User: The target is a polyketide cyclase from unclassified Candidatus Rokubacteria, possibly just one domain of it, and the binder is a 73-residue minibinder.

Target: MRWFTLDRVDLDYGRTGPHRVCHAAVLDVPPARVFEVLTGDGWLEWFPDMRQIEWSPPRGVGGTRHVRLGHSEARERFLAWEPATRFAFSVERSTVRALKAILVDFRLTPIADGRRARVDLCWHYELRGAWRPLHFLVRRRFRVIVEAALAGLEKFVNARSVDRDMAG

Starting design: MDEDEEEELYREMLDIAERMKKKEDELYARAGGPSDPDEQKEAEMELSDQLFQEFLELEEEIYERLQRRRRRR

The two are predicted to dock like this:
């Protein structure tokens, strides 16, 4: 399996990059709880088609994560690790040749006096020049994944809240 | 990849994109009809997965072709 190096991007890429897909959801837990889920090991359960996940220290900015998503693999580098507020990472290497740059940015906003959270998820990305004619496929895939990810997160959070009540 | 190889690949990608767009339209038409939002989301997940797998297969085919051409030069 071949690996390709992506462009190194920072958090400003979300403002300056050429493409993005975004979705939002409101979850019935505080932002701190959402952040715990985002930085925990439950991704295999809630994220669509996540098959493998391995975290490398530190658990914070500058750390990395290896993921297998469907038939693709990526090495991610954390750029924001802000409890209850923001979890963001770039992809530094992947098995998808067409991708030039990716930033994944989760933003958490308290609502209902902090009892609930609004989650905004954006995937910012760019394709290598020769692959631009196929952008419509990548955009569709990324949009579907982003929407399914927030739906899976909501279901995961709701199930765990019910489970804690039942166990309690 | 040098400039000439990138331009040749881009032109090939334009042709491939036309074929893939037709396939996308055909698959979407075949899956059309669910009225339930959850069923629509599941169908779209399956369609996008199928199309993206074909995209990844195209990447591999094109890469192998370029490697064979470099070995012959």

How does the binder sit?

Expert: Its first helix lies along the target's A130, W131, P133, L134 and F136. Its second runs from the target's R140, R141 and V144, past V138 and V96, to R2, with a nonpolar middle and salt bridges toward both ends. Every structure and outcome here is a computed prediction, not a laboratory measurement.

User: The binder's S48 hydrogen-bonds to the target's R141 and rests against V144. Is S48D a predicted upgrade or downgrade?

Expert: A large downgrade. D48 forms a salt bridge with R141, but the binder's neighboring D49 loses its own, and a new one between the binder's K41 and the target's E147 does not compensate. The added charge may disrupt the existing arrangement around R141.

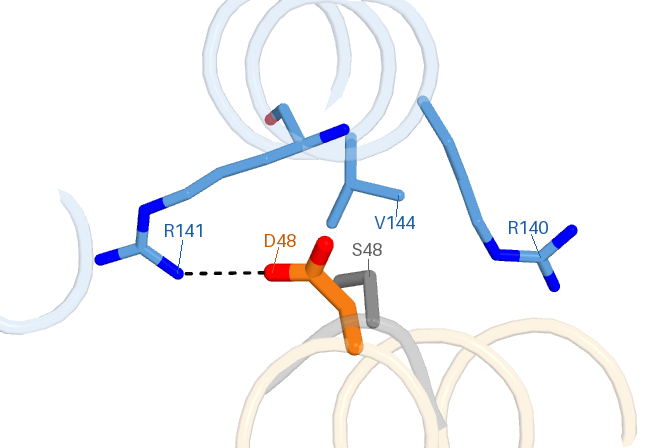
S48D beside the target's R140, R141 and V144, with the old side chain gray, the new one orange and target residues blue. Here and below, any dashes link polar atoms that lie close in one sampled model; the text counts only contacts that most of the models share.

User: The binder's F55 nestles among the target's A98, W131, L134 and V138. Is F55L a predicted improvement?

Expert: No, a regression. Of those partners, L55 keeps only L134. Leucine is probably too small to fill this hydrophobic pocket.

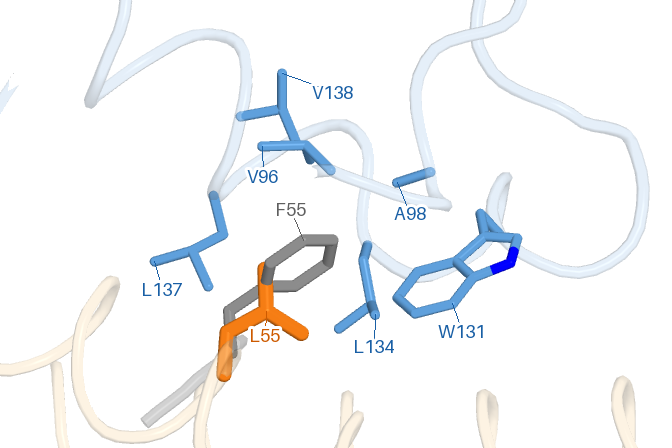
F55L with the target's A98, W131, L134 and V138.

User: The binder's F52 lies against the target's R141. Should F52W go into affinity maturation?

Expert: Yes, it is predicted to boost binding. W52 keeps R141 and also reaches V138, so the larger ring plausibly covers more nonpolar surface. This candidate becomes the working design.

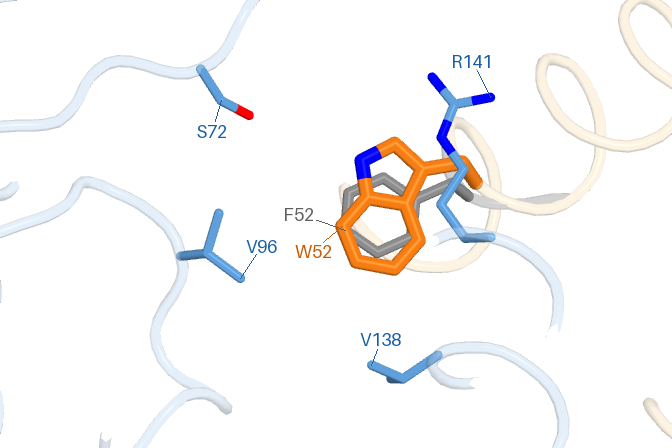
F52W with the target's V96, V138 and R141.

User: The binder's E6 grazes the target's G129 and A130, Y10 contacts A130 and P133, and Y63 contacts R2 and F4. Would you expect E6L+Y10L+Y63F to loosen the hold?

Expert: Yes, the modelled hold loosens. F63 keeps its partners, but neither leucine settles against the target. Losing the Y10 ring is a plausible cause, though the mutations are not separated.

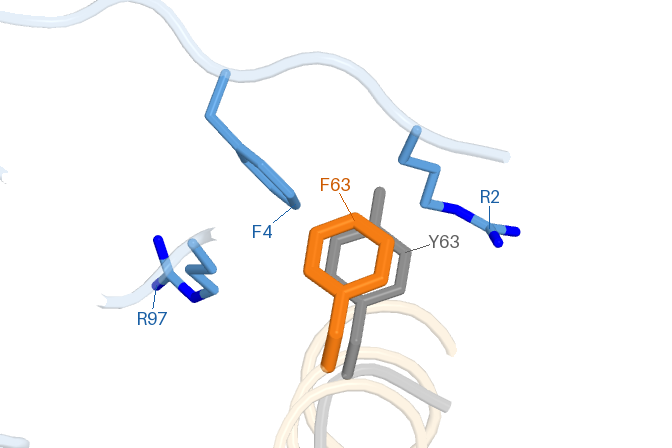
Y63F with the target's R2, F4 and R97.

User: The binder's L51 brushes the target's L137, F55 fills its pocket, and L56 brushes S72 and V96. Is L51F+F55R+L56I an upgrade or a downgrade?

Expert: A large predicted downgrade, with no reliable placement of the binder. Burying arginine's charge in the hydrophobic pocket is a likely problem, but the other mutations may contribute.

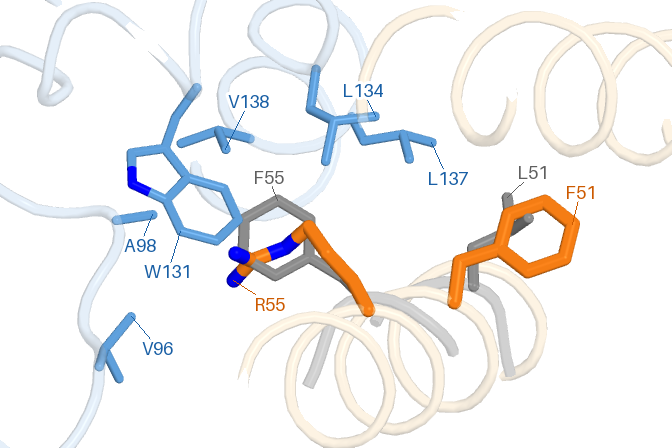
F55R and L51F near the target's W131, L134, L137 and V138.

User: The binder's M45 and S48 touch the target's V144, S48 hydrogen-bonds to R141, and E60 pairs with R2. Does M45E+S48P+E60Q improve predicted binding?

Expert: No, it is a severe regression, and the binding arrangement becomes uncertain. Proline could distort the second helix, while the other mutations put a charge beside valine and remove one beside arginine.

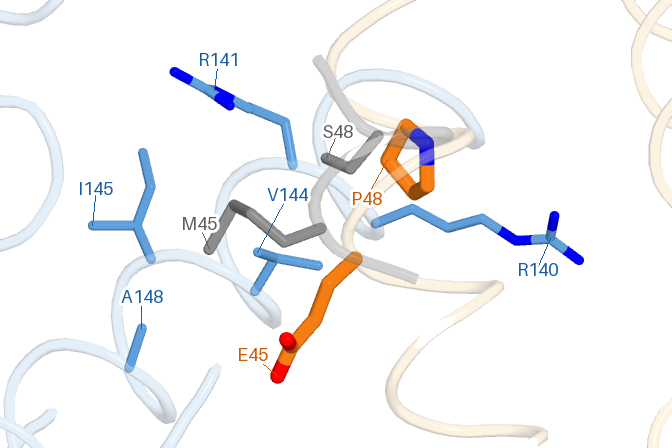
S48P and M45E near the target's R141 and V144.

User: The binder's L9 touches the target's A130, L58 touches W131, and E60 has its salt bridge to R2. Does L9R+L58T+E60Q belong in affinity maturation?

Expert: No, it is predicted to undermine binding. None of the new side chains keeps a stable target contact, although the binder's Y63 gains a hydrogen bond to R2. Lost nonpolar cover and the lost salt bridge could both matter.

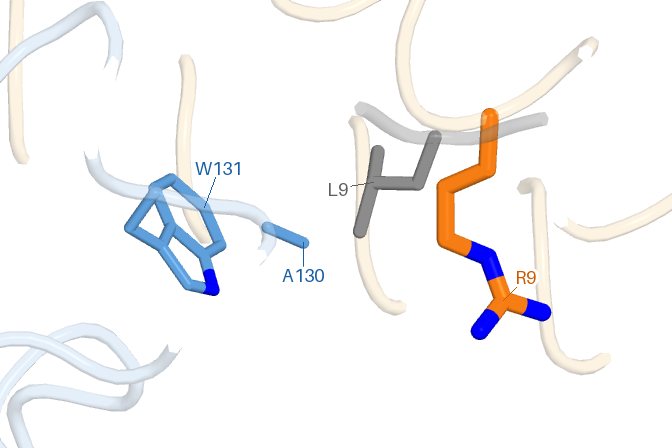
L9R with the target's A130 and W131.

User: The binder's E24 touches the target's F136 and pairs with R140. E59 contacts V96, R97 and W131 and hydrogen-bonds to the backbone of R97 and A98, while Y63 meets R2 and F4. Would E24M+E59Q+Y63I loosen the hold?

Expert: No, the predicted hold is about unchanged. M24 keeps only F136, Q59 bonds to the backbone of T95 and R97, and I63 adds R97. The binder's Q67 also gains a hydrogen bond to R2. Gains may offset losses, and the working design still carries only F52W.

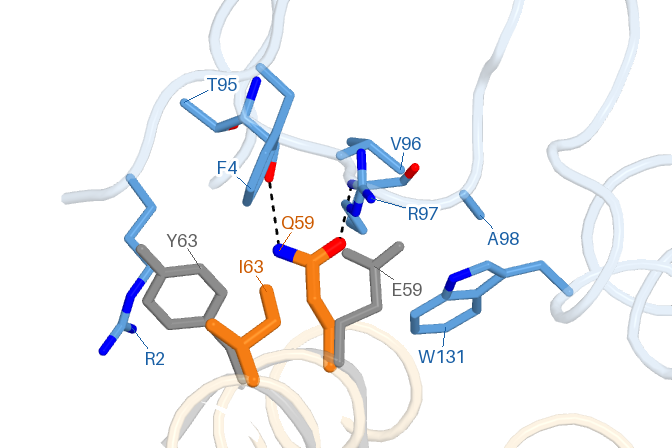
E59Q and Y63I with the target's R2, F4, T95 and R97.

User: The binder's Q53 now only skims the target's H71. Is Q53K an upgrade or a downgrade?

Expert: Neither; it is a sideways move in the predictions and is not kept. K53 skims H71 too, which suggests a peripheral position.

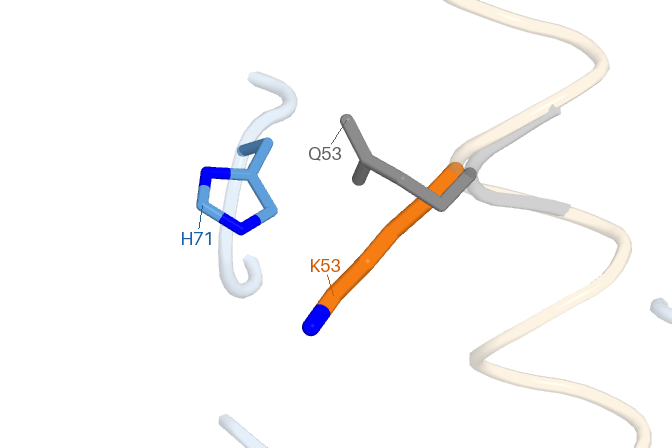
Q53K with the target's H71.

User: What about E59Q alone, where the binder's glutamate bonds to the backbone of the target's R97 and A98? Is that an improvement?

Expert: No, predicted binding is neither better nor worse, so it is not adopted. Q59 bonds to the backbone of T95 and R97 and still touches V96, R97 and W131. This loop apparently accepts a neutral hydrogen-bonding partner just as well.

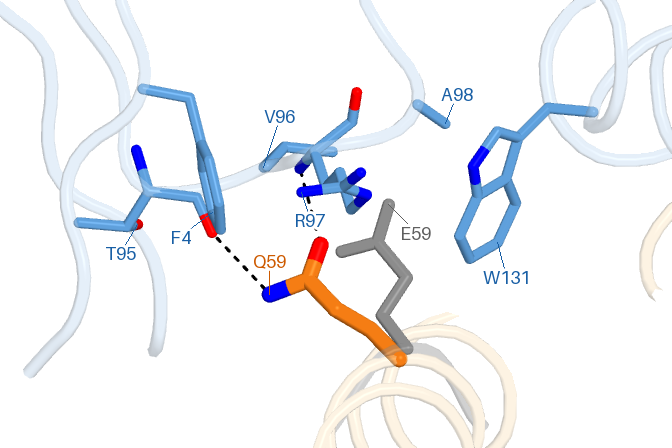
E59Q with the target's T95, V96, R97 and A98.

User: The binder's L14 touches the target's P133, E59 bonds to the R97 loop, and Y63 lies against R2 and F4. Should L14I+E59Q+Y63H go into affinity maturation?

Expert: Yes, it seems to strengthen predicted binding, and all three join F52W in the working design. I14 keeps P133, Q59 bonds to the backbone of T95 and R97, and H63 gives up F4 but hydrogen-bonds to R2. E59Q alone is neutral, so the gain presumably involves the other mutations or the combination.

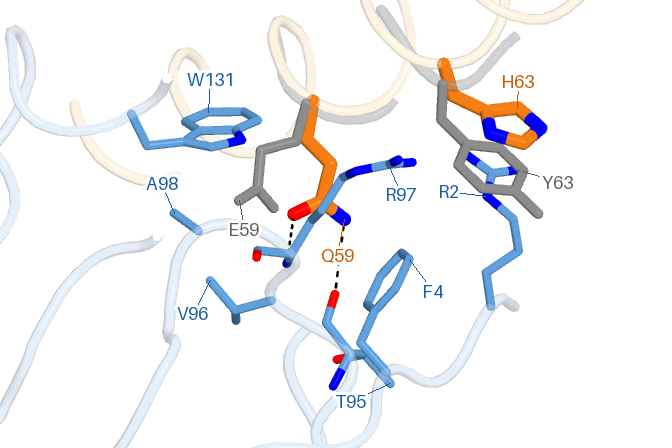
E59Q and Y63H with the target's R2, F4, T95 and R97.

User: The binder's I16 has no consistent contact with the target. Would you expect I16L to loosen the hold?

Expert: Yes, the predicted hold weakens. L16 grazes the target's L134, and small contacts appear elsewhere, which does not explain the loss.

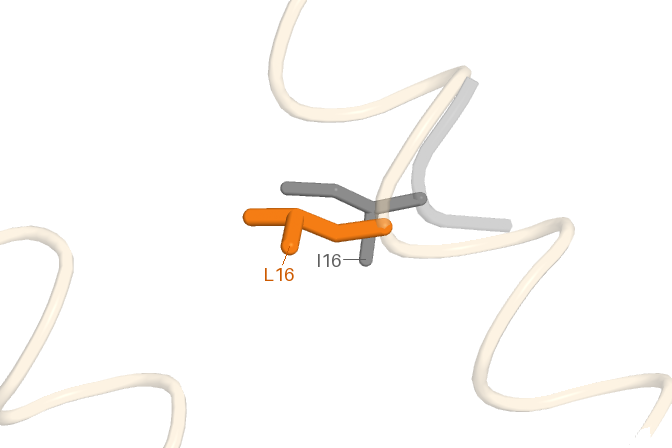
I16L, with no target residue close enough to be drawn.

User: The binder's M20 rests on the target's L134 and L137, Q53 touches H71, and E60 pairs with R2. Is M20L+Q53D+E60Y an upgrade or a downgrade?

Expert: A predicted downgrade. L20 only brushes L134, F136 and L137, D53 skims H71, and Y60 trades the salt bridge for glancing contact with H71 and T95. Looser packing and the missing charge pair are both plausible causes.

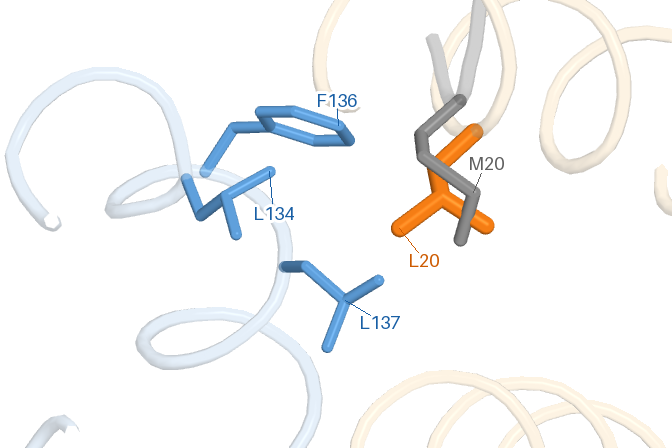
M20L with the target's L134, F136 and L137.

User: The binder's H63 touches and hydrogen-bonds to the target's R2. Is H63L an improvement?

Expert: No, predicted binding stays about level, and histidine remains. L63 touches R2 and F4 and bonds to R2 through backbone, so histidine's particular chemistry seems dispensable.

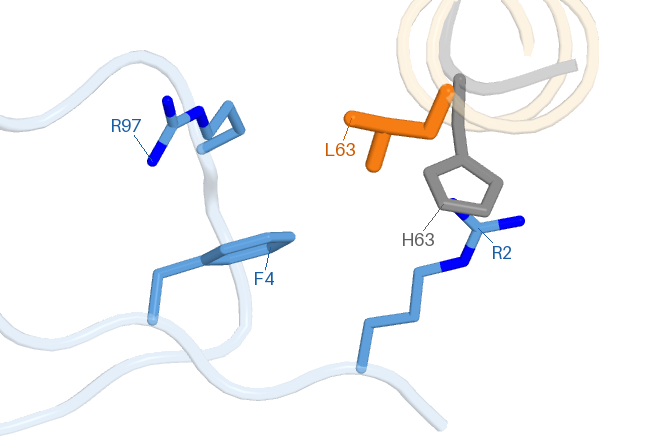
H63L with the target's R2, F4 and R97.

User: The binder's E6 makes only light contact with the target's G129 and A130. Should E6Y go into affinity maturation?

Expert: No, it is expected to weaken binding. Y6 sits more fully against A130, so the contacts give no clear reason.

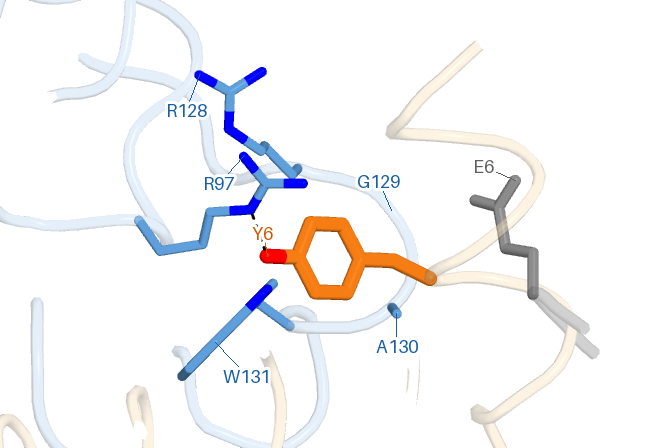
E6Y with the target's G129, A130 and W131.

User: Besides that light E6 contact, the binder's E24 pairs with the target's R140, and S48 bonds to R141. Would E6Y+E24Q+S48N loosen the hold?

Expert: Yes, it loosens in the predictions. Y6 hydrogen-bonds to the backbone of G129 and A130, Q24 replaces the salt bridge with a hydrogen bond, and N48 keeps the bond to R141. E6Y is unfavorable alone, so the others cannot be judged here.

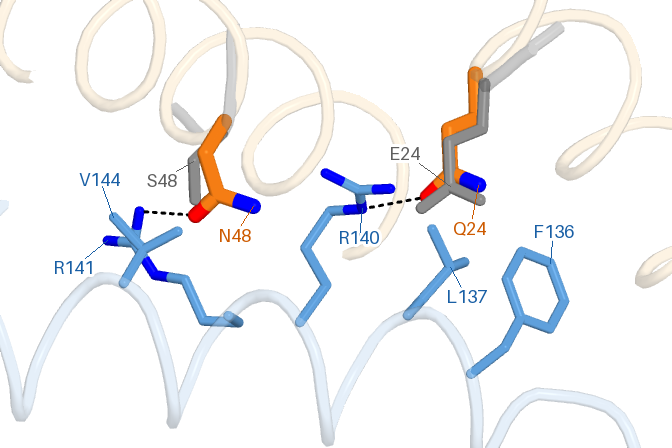
E24Q and S48N with the target's F136, R140, R141 and V144.

User: The binder's M13 contacts the target's W131, P133 and L134, K21 touches F136, and S48 meets R141 and V144. Is M13V+K21R+S48N an upgrade or a downgrade?

Expert: A computed downgrade. The new residues keep those partners, but nearby packing shifts: the binder's M20 loses L134 and F55 loses V138, while other contacts form. Shorter valine or bulkier asparagine might alter the seating, though neither is isolated.

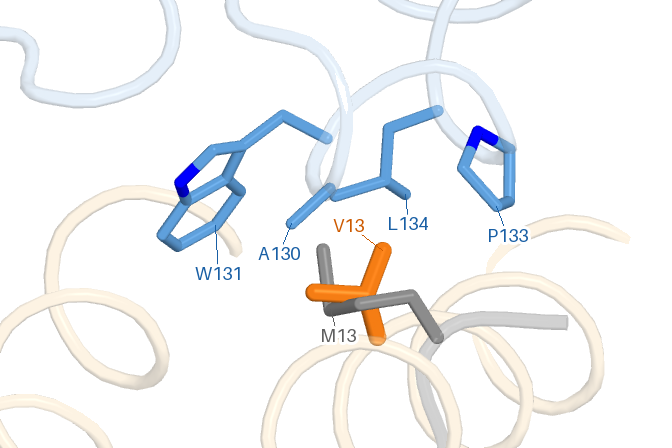
M13V with the target's W131, P133 and L134.

User: The binder's Y10 contacts the target's A130 and P133, M45 touches V144, and Q53 touches H71. Does Y10D+M45W+Q53K improve predicted binding?

Expert: No, it is a regression. W45 spreads across the target's P48, R141, V144, I145 and A148, and K53 keeps H71. However, D10 only grazes A130, and the binder's M13 loses P133 and L134. Weaker packing along the first helix may outweigh the tryptophan's added reach.

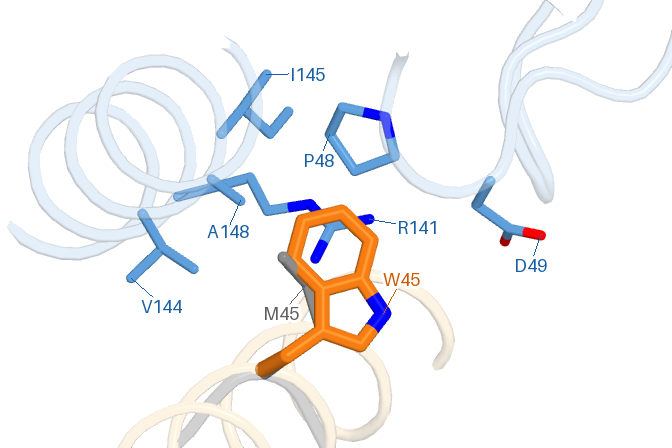
M45W with the target's P48, R141, V144, I145 and A148.

User: Which design comes out best overall?

Expert: The one carrying L14I+F52W+E59Q+Y63H, which is predicted to bind better than the starting design and has a confidently modelled interface.

Final design: MDEDEEEELYREMIDIAERMKKKEDELYARAGGPSDPDEQKEAEMELSDQLWQEFLELQEEIHERLQRRRRRR

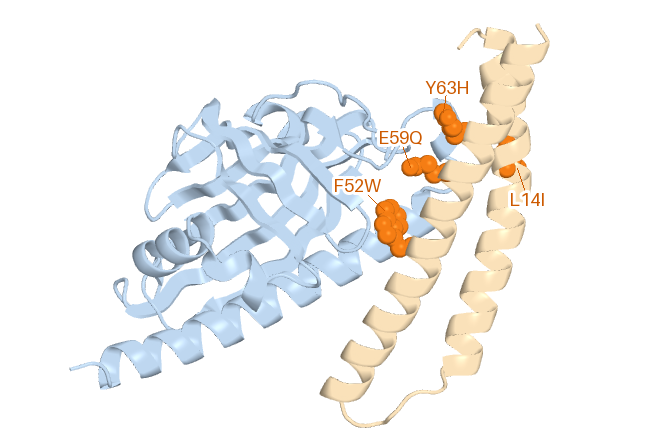
The whole final complex, with the target pale blue, the binder pale orange and side chains that differ from the start as orange spheres.

User: What does this target want from a binder?

Expert: The predictions favor an aromatic center on the second helix: tryptophan at binder position 52 against the target's V138 and R141, and phenylalanine at 55 in the pocket by W131 and L134. Along the first helix, the favored design covers the target's A130 to L137 with L9, Y10, M13, I14 and M20, though these are changed only in combinations.

Around that center, the predictions favor small, neutral serine at binder position 48 and glutamine or glutamate at 59 to meet the target's loop backbone. The binder's E24, E44, D49 and E60 pair with target arginines. Every candidate replacing E60 fares worse, always alongside other mutations, whereas E24 is lost in one neutral combination. Position 53 tolerates lysine, and 63 tolerates leucine.

The predictions argue against shrinking the binder's F55, adding an acid at 48, or making E6Y or I16L. Charge in the hydrophobic pocket and proline in the second helix also look risky, and extra contacts alone do not assure better predicted binding.